User: Which surface does this 64-residue minibinder cover on its target, a carrier domain-containing protein from Streptosporangiales?

Target sequence, possibly a single domain: MTELTQRLVAFIQDNLVLDGDDIKVDETTPLLVSGLLDSLRTARLLNFLRKDVGVPVPAAKLDPENFKDVATIVAMVRELESV

Starting binder: SMADFFRHLRAMKKIFKKIDLALANSPEERKKIFAEVRRMIRKLERDAPELQELLLEIADGYDN

Here is the predicted structure of the unmutated complex.
Amino acid sequence: MTELTQRLVAFIQDNLVLDGDDIKVDETTPLLVSGLLDSLRTARLLNFLRKDVGVPVPAAKLDPENFKDVATIVAMVRELESV
Amino acid sequence: SMADFFRHLRAMKKIFKKIDLALANSPEERKKIFAEVRRMIRKLERDAPELQELLLEIADGYDN
């Protein structure tokens, strides 16, 4: 599991999962279908990617399909970083 | 709800398109476009003050 994957899983587990929930977040946990991502939580994720990861997400990537799970988000970030 | 999420994501996409435009412009035009970005954020539903605050923070980060 890459450093980026670990950071994103930790961010989601610590900031988006409610304290009373038994959900263990991993890279394949469905974020949209499960309801873990709402508008505010998505904006928090975008700000985390910009400030802490250093990868601002452009408008062209703001589609629901890009946020379905951590693995998908990591692939998007790697594409934005590109070679 | 899922419908609210999609509606807000579309609004965020419009806002980020304006941010992308501002960053591709001269410093003088950038300031004008960021003023419009902030107006768009403030027009988001008044029942979402935390989302508005966060989007304004994000816009400020780009505008320096």

Advisor: It covers a patch of helices and loops, mainly from target Asp38 to Lys51 and from Pro56 to Pro64, using its first and third helices. All structures and binding outcomes here are computed predictions, with no experimental measurements behind them.

User: With the starting binder as the current lead, what does p.Met12Asn + p.Lys17Ile do? Met12 rests on target Ala43, and Lys17 on target Ala59.

Advisor: This candidate is strongly disfavored by the calculation. No reliable pose emerges, so its contacts are unknown. Putting polar asparagine against a nonpolar alanine may be costly, but the two swaps cannot be judged separately.

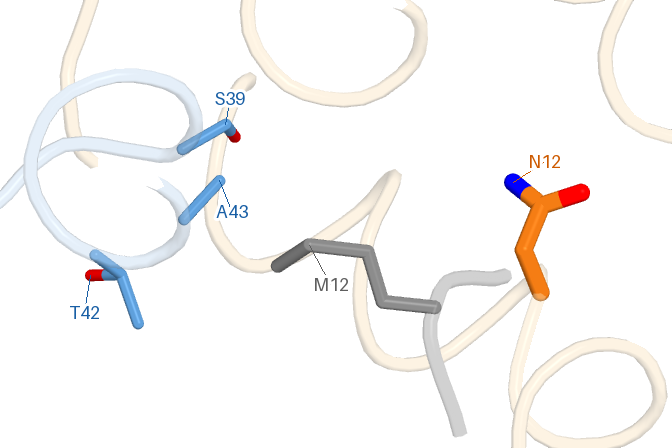
Binder p.Met12Asn, overlaid on the earlier pose near target Ser39, Thr42 and Ala43, with the old side chain gray, the new one orange and target residues blue. Each close-up shows one of several predicted models, with close polar atoms joined by dashes; the text follows the consensus of the predictions, so the two can differ.

User: What about p.Phe6Leu + p.Glu53Ala + p.Tyr62Glu? Phe6 touches target Pro64, Glu53 has no lasting target contact, and Tyr62 lies against target Arg50 and Pro56.

Advisor: It ranks about level, so the current lead stays. Leu6 still meets target Pro64, while Glu62 forms a salt bridge with target Arg50. That charge pair may offset the lost aromatic packing.

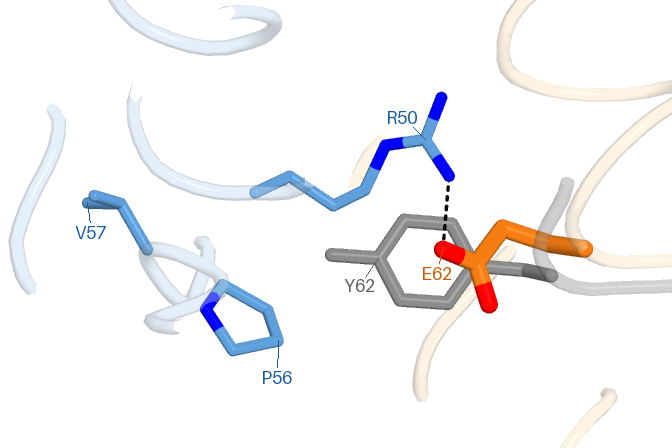
Binder p.Tyr62Glu beside target Arg50, Pro56 and Val57.

User: And p.Phe5Val + p.Leu9Val? Phe5 covers target Leu32, Asp38 and Ser39, while Leu9 meets target Leu62, Asp63 and Pro64.

Advisor: The pair comes out far behind in the prediction. Val5 only grazes target Leu37, and Val9 keeps just target Leu62. Valine seems too short to fill these spaces, though either swap could dominate the loss.

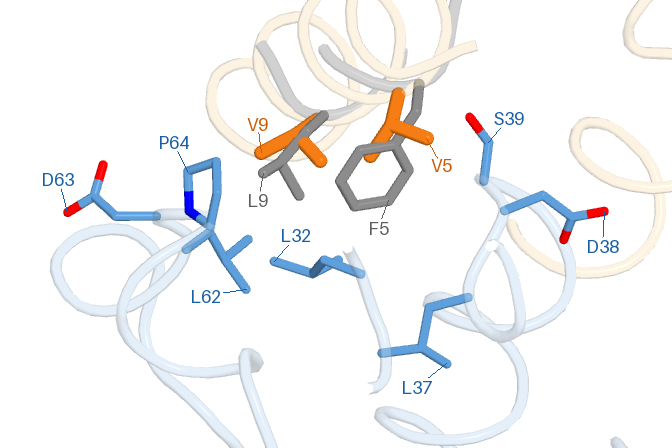
Binder p.Phe5Val + p.Leu9Val among target Leu32, Leu37, Leu62 and Pro64.

User: How does p.Lys13Trp + p.Leu51Met + p.Glu57Asn fare? Lys13 touches target Ala59 and Leu62 and pairs with Asp63. Binder Leu51 meets target Ser39 and Leu40, and binder Glu57 pairs with target Lys51.

Advisor: It underperforms badly in silico, with no dependable placement on the target. Removing the charges behind both salt bridges could contribute, but there are no contacts to confirm this.

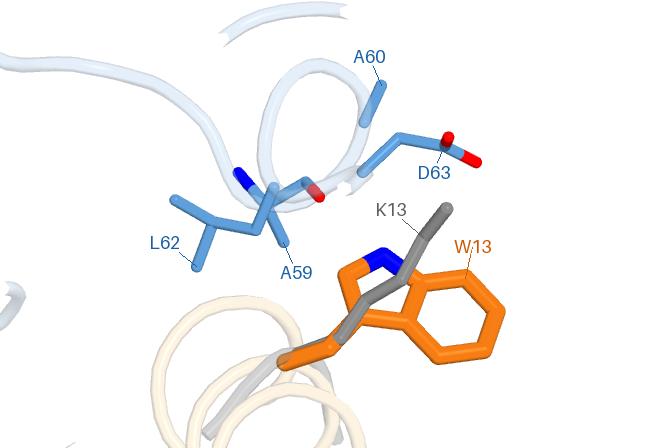
Binder p.Lys13Trp near target Ala59, Leu62 and Asp63.

User: What of p.Lys13Ala + p.Gly61Asp? It replaces that same lysine, along with a glycine that brushes target Arg50.

Advisor: It ranks lower. Ala13 keeps only target Ala59, and Asp61 finds no steady partner. The binder shifts, gaining contacts that include its Phe5 against target Thr42, but losing the hydrogen bond from its His8 to target Ser39. The lysine may help hold the pose, although the other swap clouds that reading.

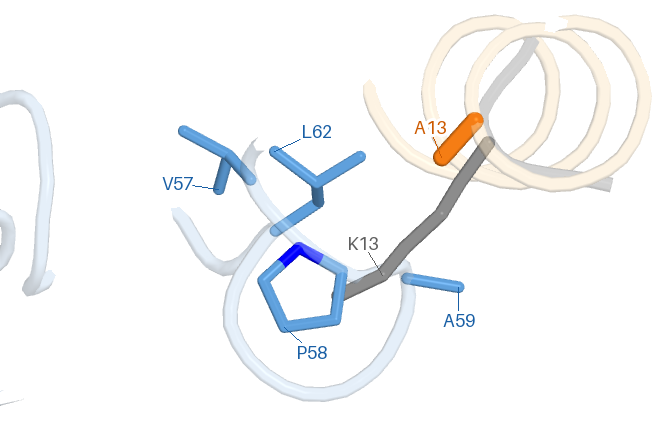
Binder p.Lys13Ala near target Ala59 and Leu62, with the old binder overlaid on the new pose.

User: And p.Phe6Leu + p.Tyr62Gln, replacing the rings that meet target Pro64 and target Arg50 and Pro56, respectively?

Advisor: This candidate is favored by the calculation and becomes the current lead. Leu6 keeps target Pro64, Gln62 keeps target Arg50, and binder Glu57 gains a hydrogen bond to target Asn47. Leu6 also appears in the earlier level candidate, so glutamine may suit position 62 better than glutamate, but that comparison also differs at position 53.

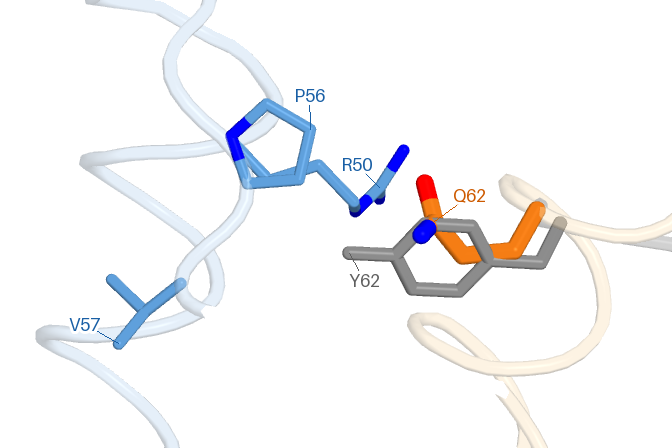
Binder p.Tyr62Gln beside target Arg50, Pro56 and Val57.

User: What does p.Leu54Val do? In the current lead, Leu54 sits against target Leu40, Ala43 and Arg44.

Advisor: It comes out ahead in the prediction and is carried forward. Val54 retains target Ala43 and Arg44, and binder Asp20 now reaches target Pro58. A smaller side chain here probably lets the helices settle more comfortably against the target.

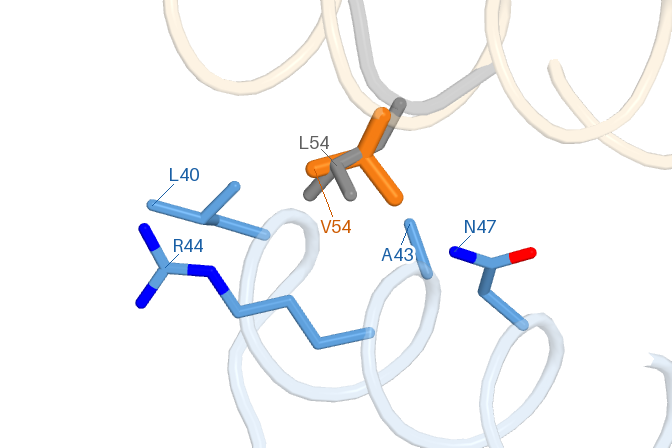
Binder p.Leu54Val facing target Leu40, Ala43 and Arg44.

User: How about p.Phe5Met + p.Lys13His + p.Ile58Leu? Phe5 now touches target Leu32 and Asp38, Lys13 still pairs with target Asp63, and Ile58 meets target Asn47.

Advisor: It is a much poorer predicted binder, and its pose is too uncertain to read. Histidine is shorter than lysine and mostly neutral, so it would struggle to keep the salt bridge, but any of these swaps could be responsible.

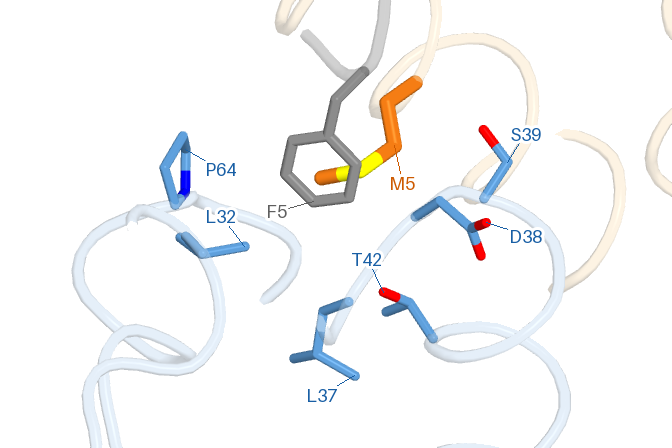
Binder p.Phe5Met near target Leu32, Asp38 and Ser39.

User: And p.Leu55Met, where the leucine only skims target Ala43?

Advisor: The prediction is essentially unchanged, and leucine stays. Methionine skims the same alanine, suggesting that this fringe position tolerates either nonpolar chain.

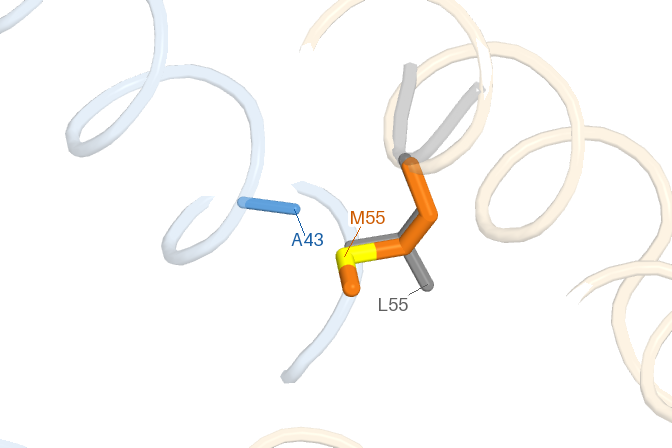
Binder p.Leu55Met beside target Ala43.

User: What happens with p.Leu9Tyr + p.Val54Met? Leu9 lies on target Leu62, Asp63 and Pro64, and Val54 on target Ala43 and Arg44.

Advisor: The candidate underperforms in silico. Both positions keep their partners, Tyr9 adds a hydrogen bond to the backbone of target Asp63, and Met54 reaches target Asn47. Binder Lys13 gains a backbone hydrogen bond to target Leu62 but loses target Ala59 and its salt bridge, while binder Leu6 leaves target Pro64. The added bulk may displace useful neighbors.

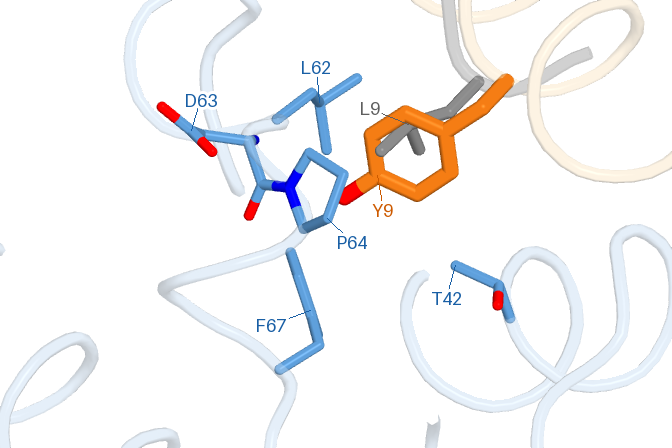
Binder p.Leu9Tyr against target Leu62, Asp63 and Pro64.

User: What about p.Arg46Pro, in the binder's second helix? That arginine has no consistent contact with the target.

Advisor: It ranks about the same and is not kept. Proline has no target partner either. It often disrupts helices, but the calculation shows no clear penalty at this spot away from the interface.

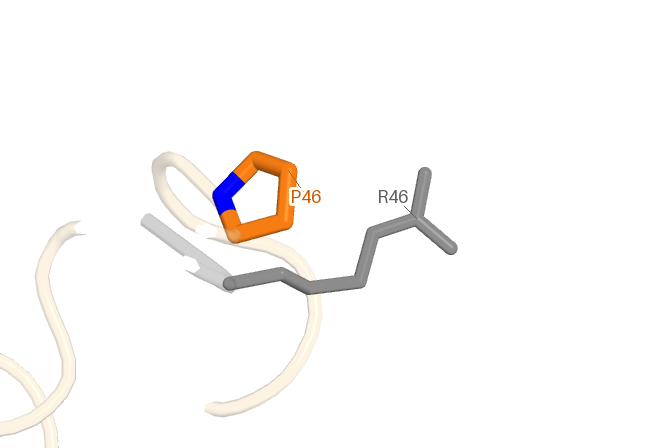
Binder p.Arg46Pro, with no target residue near enough to draw.

User: And p.Lys13Trp alone, replacing the lysine that spans target Ala59, Leu62 and Asp63?

Advisor: It ranks far lower. Trp13 lies against target Pro58, Ala59 and Leu62, but the salt bridge is gone and the binder moves. Despite new contacts with target Thr42 and Ser39, binder Leu9 loses target Asp63 and Pro64, and binder Phe16 loses target Ala59. This swap alone is enough for a large loss, probably through both missing charge and added bulk.

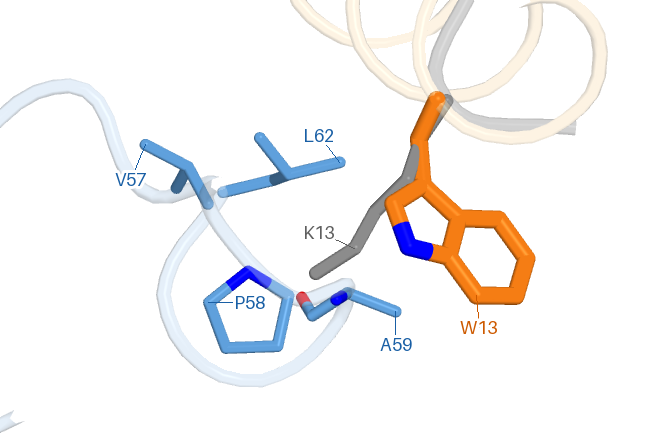
Binder p.Lys13Trp near target Pro58, Ala59 and Leu62, with the old binder overlaid on the new pose.

User: How does p.Phe16Leu + p.Leu51Ala + p.Val54Leu do? Phe16 touches target Leu46, Ala59 and Leu62; Leu51 touches target Ser39 and Leu40; Val54 touches target Ala43 and Arg44.

Advisor: It is heavily disfavored by the calculation, which yields no trustworthy pose. Leucine is already the less favored choice at binder position 54, and trimming the other two side chains plausibly removes nonpolar packing. Their shares of the loss are unknown.

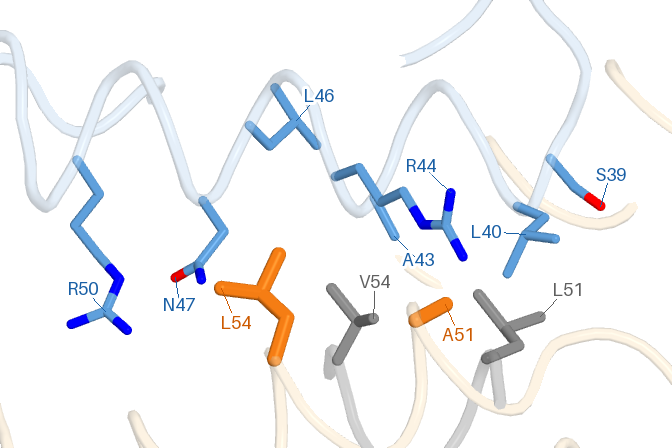
Binder p.Val54Leu + p.Leu51Ala near target Ser39, Leu40, Ala43 and Arg44.

User: What about p.Gln62Met, where glutamine leans on target Arg50?

Advisor: It comes out even in the prediction, so glutamine remains. Met62 touches target Pro56 as well as Arg50, suggesting that extra packing at this edge counts for little.

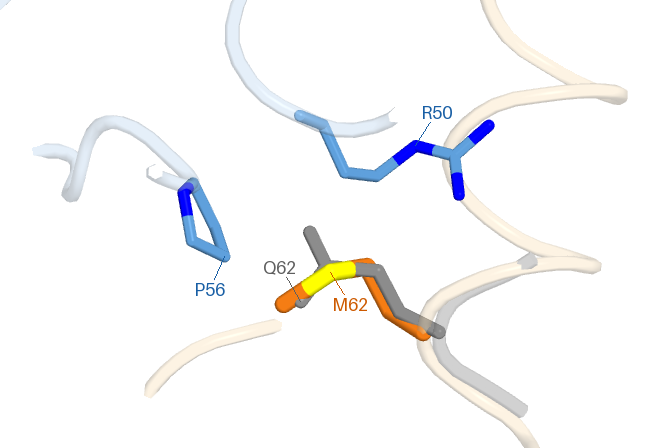
Binder p.Gln62Met beside target Arg50 and Pro56.

User: And p.Glu57Trp? Glu57 has a hydrogen bond to target Asn47 and a salt bridge with target Lys51.

Advisor: It is a poorer predicted binder. Trp57 makes only glancing contact with target Asn47 and Arg50, although binder Val54 picks up target Leu40. The ring apparently offers too little to replace the polar interactions.

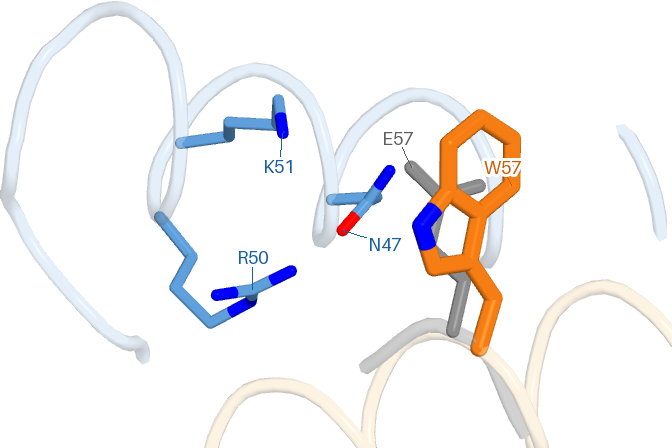
Binder p.Glu57Trp near target Asn47, Arg50 and Lys51.

User: What does p.Glu57Gln do to that same partner of target Asn47 and Lys51?

Advisor: It performs about equally in silico, and the current lead stands. Gln57 loses the salt bridge but keeps the hydrogen bond to target Asn47. Taken with tryptophan, this suggests that the hydrogen bond matters more than the charge.

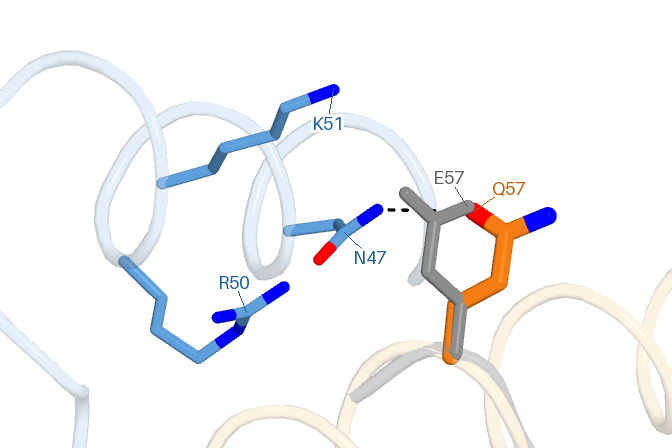
Binder p.Glu57Gln near target Asn47, Arg50 and Lys51.

User: How about p.His8Tyr + p.Leu9Gln? His8 hydrogen-bonds to target Ser39, and Leu9 covers target Leu62, Asp63 and Pro64.

Advisor: This candidate falls far behind in the prediction. Tyr8 touches target Ser39 without the hydrogen bond, and Gln9 trades packing for hydrogen bonds to target Asp63 and the Leu62 backbone. Binder Phe5 gains target Pro64 but loses Asp38. The new polar bonds may not repay the lost nonpolar cover, though the swap at position 8 could also matter.

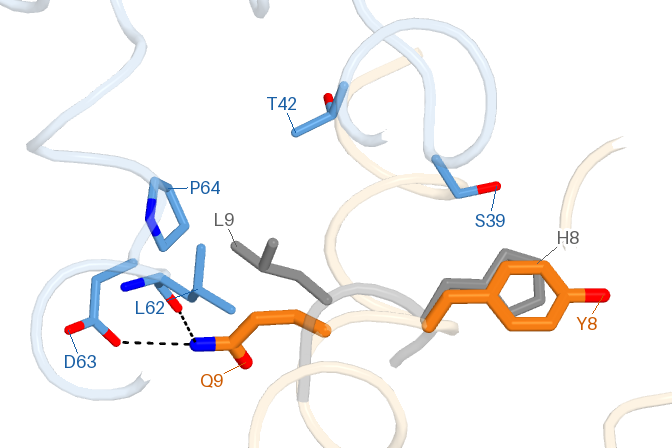
Binder p.Leu9Gln + p.His8Tyr near target Ser39, Leu62, Asp63 and Pro64.

User: And p.Ser26Pro + p.Gln52Ala + p.Ile58Tyr? Ser26, in a loop, and Gln52 have no stable target partners, while Ile58 touches target Asn47.

Advisor: It outperforms the current lead in silico and replaces it. Tyr58 spreads across target Leu46, Asn47 and Arg50, and binder Val54 gains target Leu40. The broad ring is a plausible cause, but Pro26 and Ala52, still without target partners, might help by stabilizing the binder's fold.

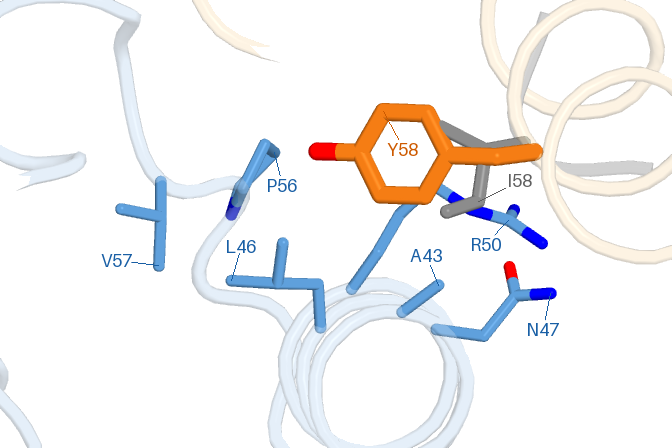
Binder p.Ile58Tyr against target Leu46, Asn47 and Arg50.

User: Which design ranks highest overall?

Advisor: That candidate does, and it is a far better predicted binder than the start. It carries p.Phe6Leu + p.Ser26Pro + p.Gln52Ala + p.Leu54Val + p.Ile58Tyr + p.Tyr62Gln, and its interface is modelled with confidence.

Its sequence: SMADFLRHLRAMKKIFKKIDLALANPPEERKKIFAEVRRMIRKLERDAPELAEVLLEYADGQDN

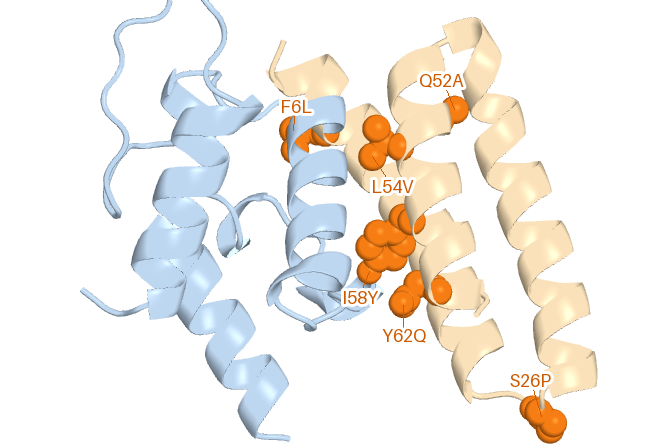
The whole final complex, with the target pale blue, the binder pale orange and side chains that differ from the start as orange spheres.

User: So what does this target want from a binder?

Advisor: On the binder's first helix, the predictions favor substantial nonpolar side chains: Phe5 over target Leu32, Leu9 over target Leu62 and Pro64, Met12 on target Ala43, and Phe16 against target Leu46 and Leu62. That evidence comes from combined swaps. The clearest single preference is Lys13, pairing with target Asp63. Binder His8 and Asp20 add hydrogen bonds to target Ser39 and the Ala59 backbone.

On the third helix, they favor compact Val54 against target Leu40, Ala43 and Arg44, and probably aromatic Tyr58 across target Leu46, Asn47 and Arg50. Binder position 62 accepts glutamine or methionine. Position 57 accepts glutamate or glutamine, although it is not among the final design's contacts.

The predictions argue against tryptophan at binder positions 13 and 57 and, less directly, against shrinking the nonpolar anchors or placing bulky or polar residues at position 9. Added contacts appear to help little when they displace existing ones.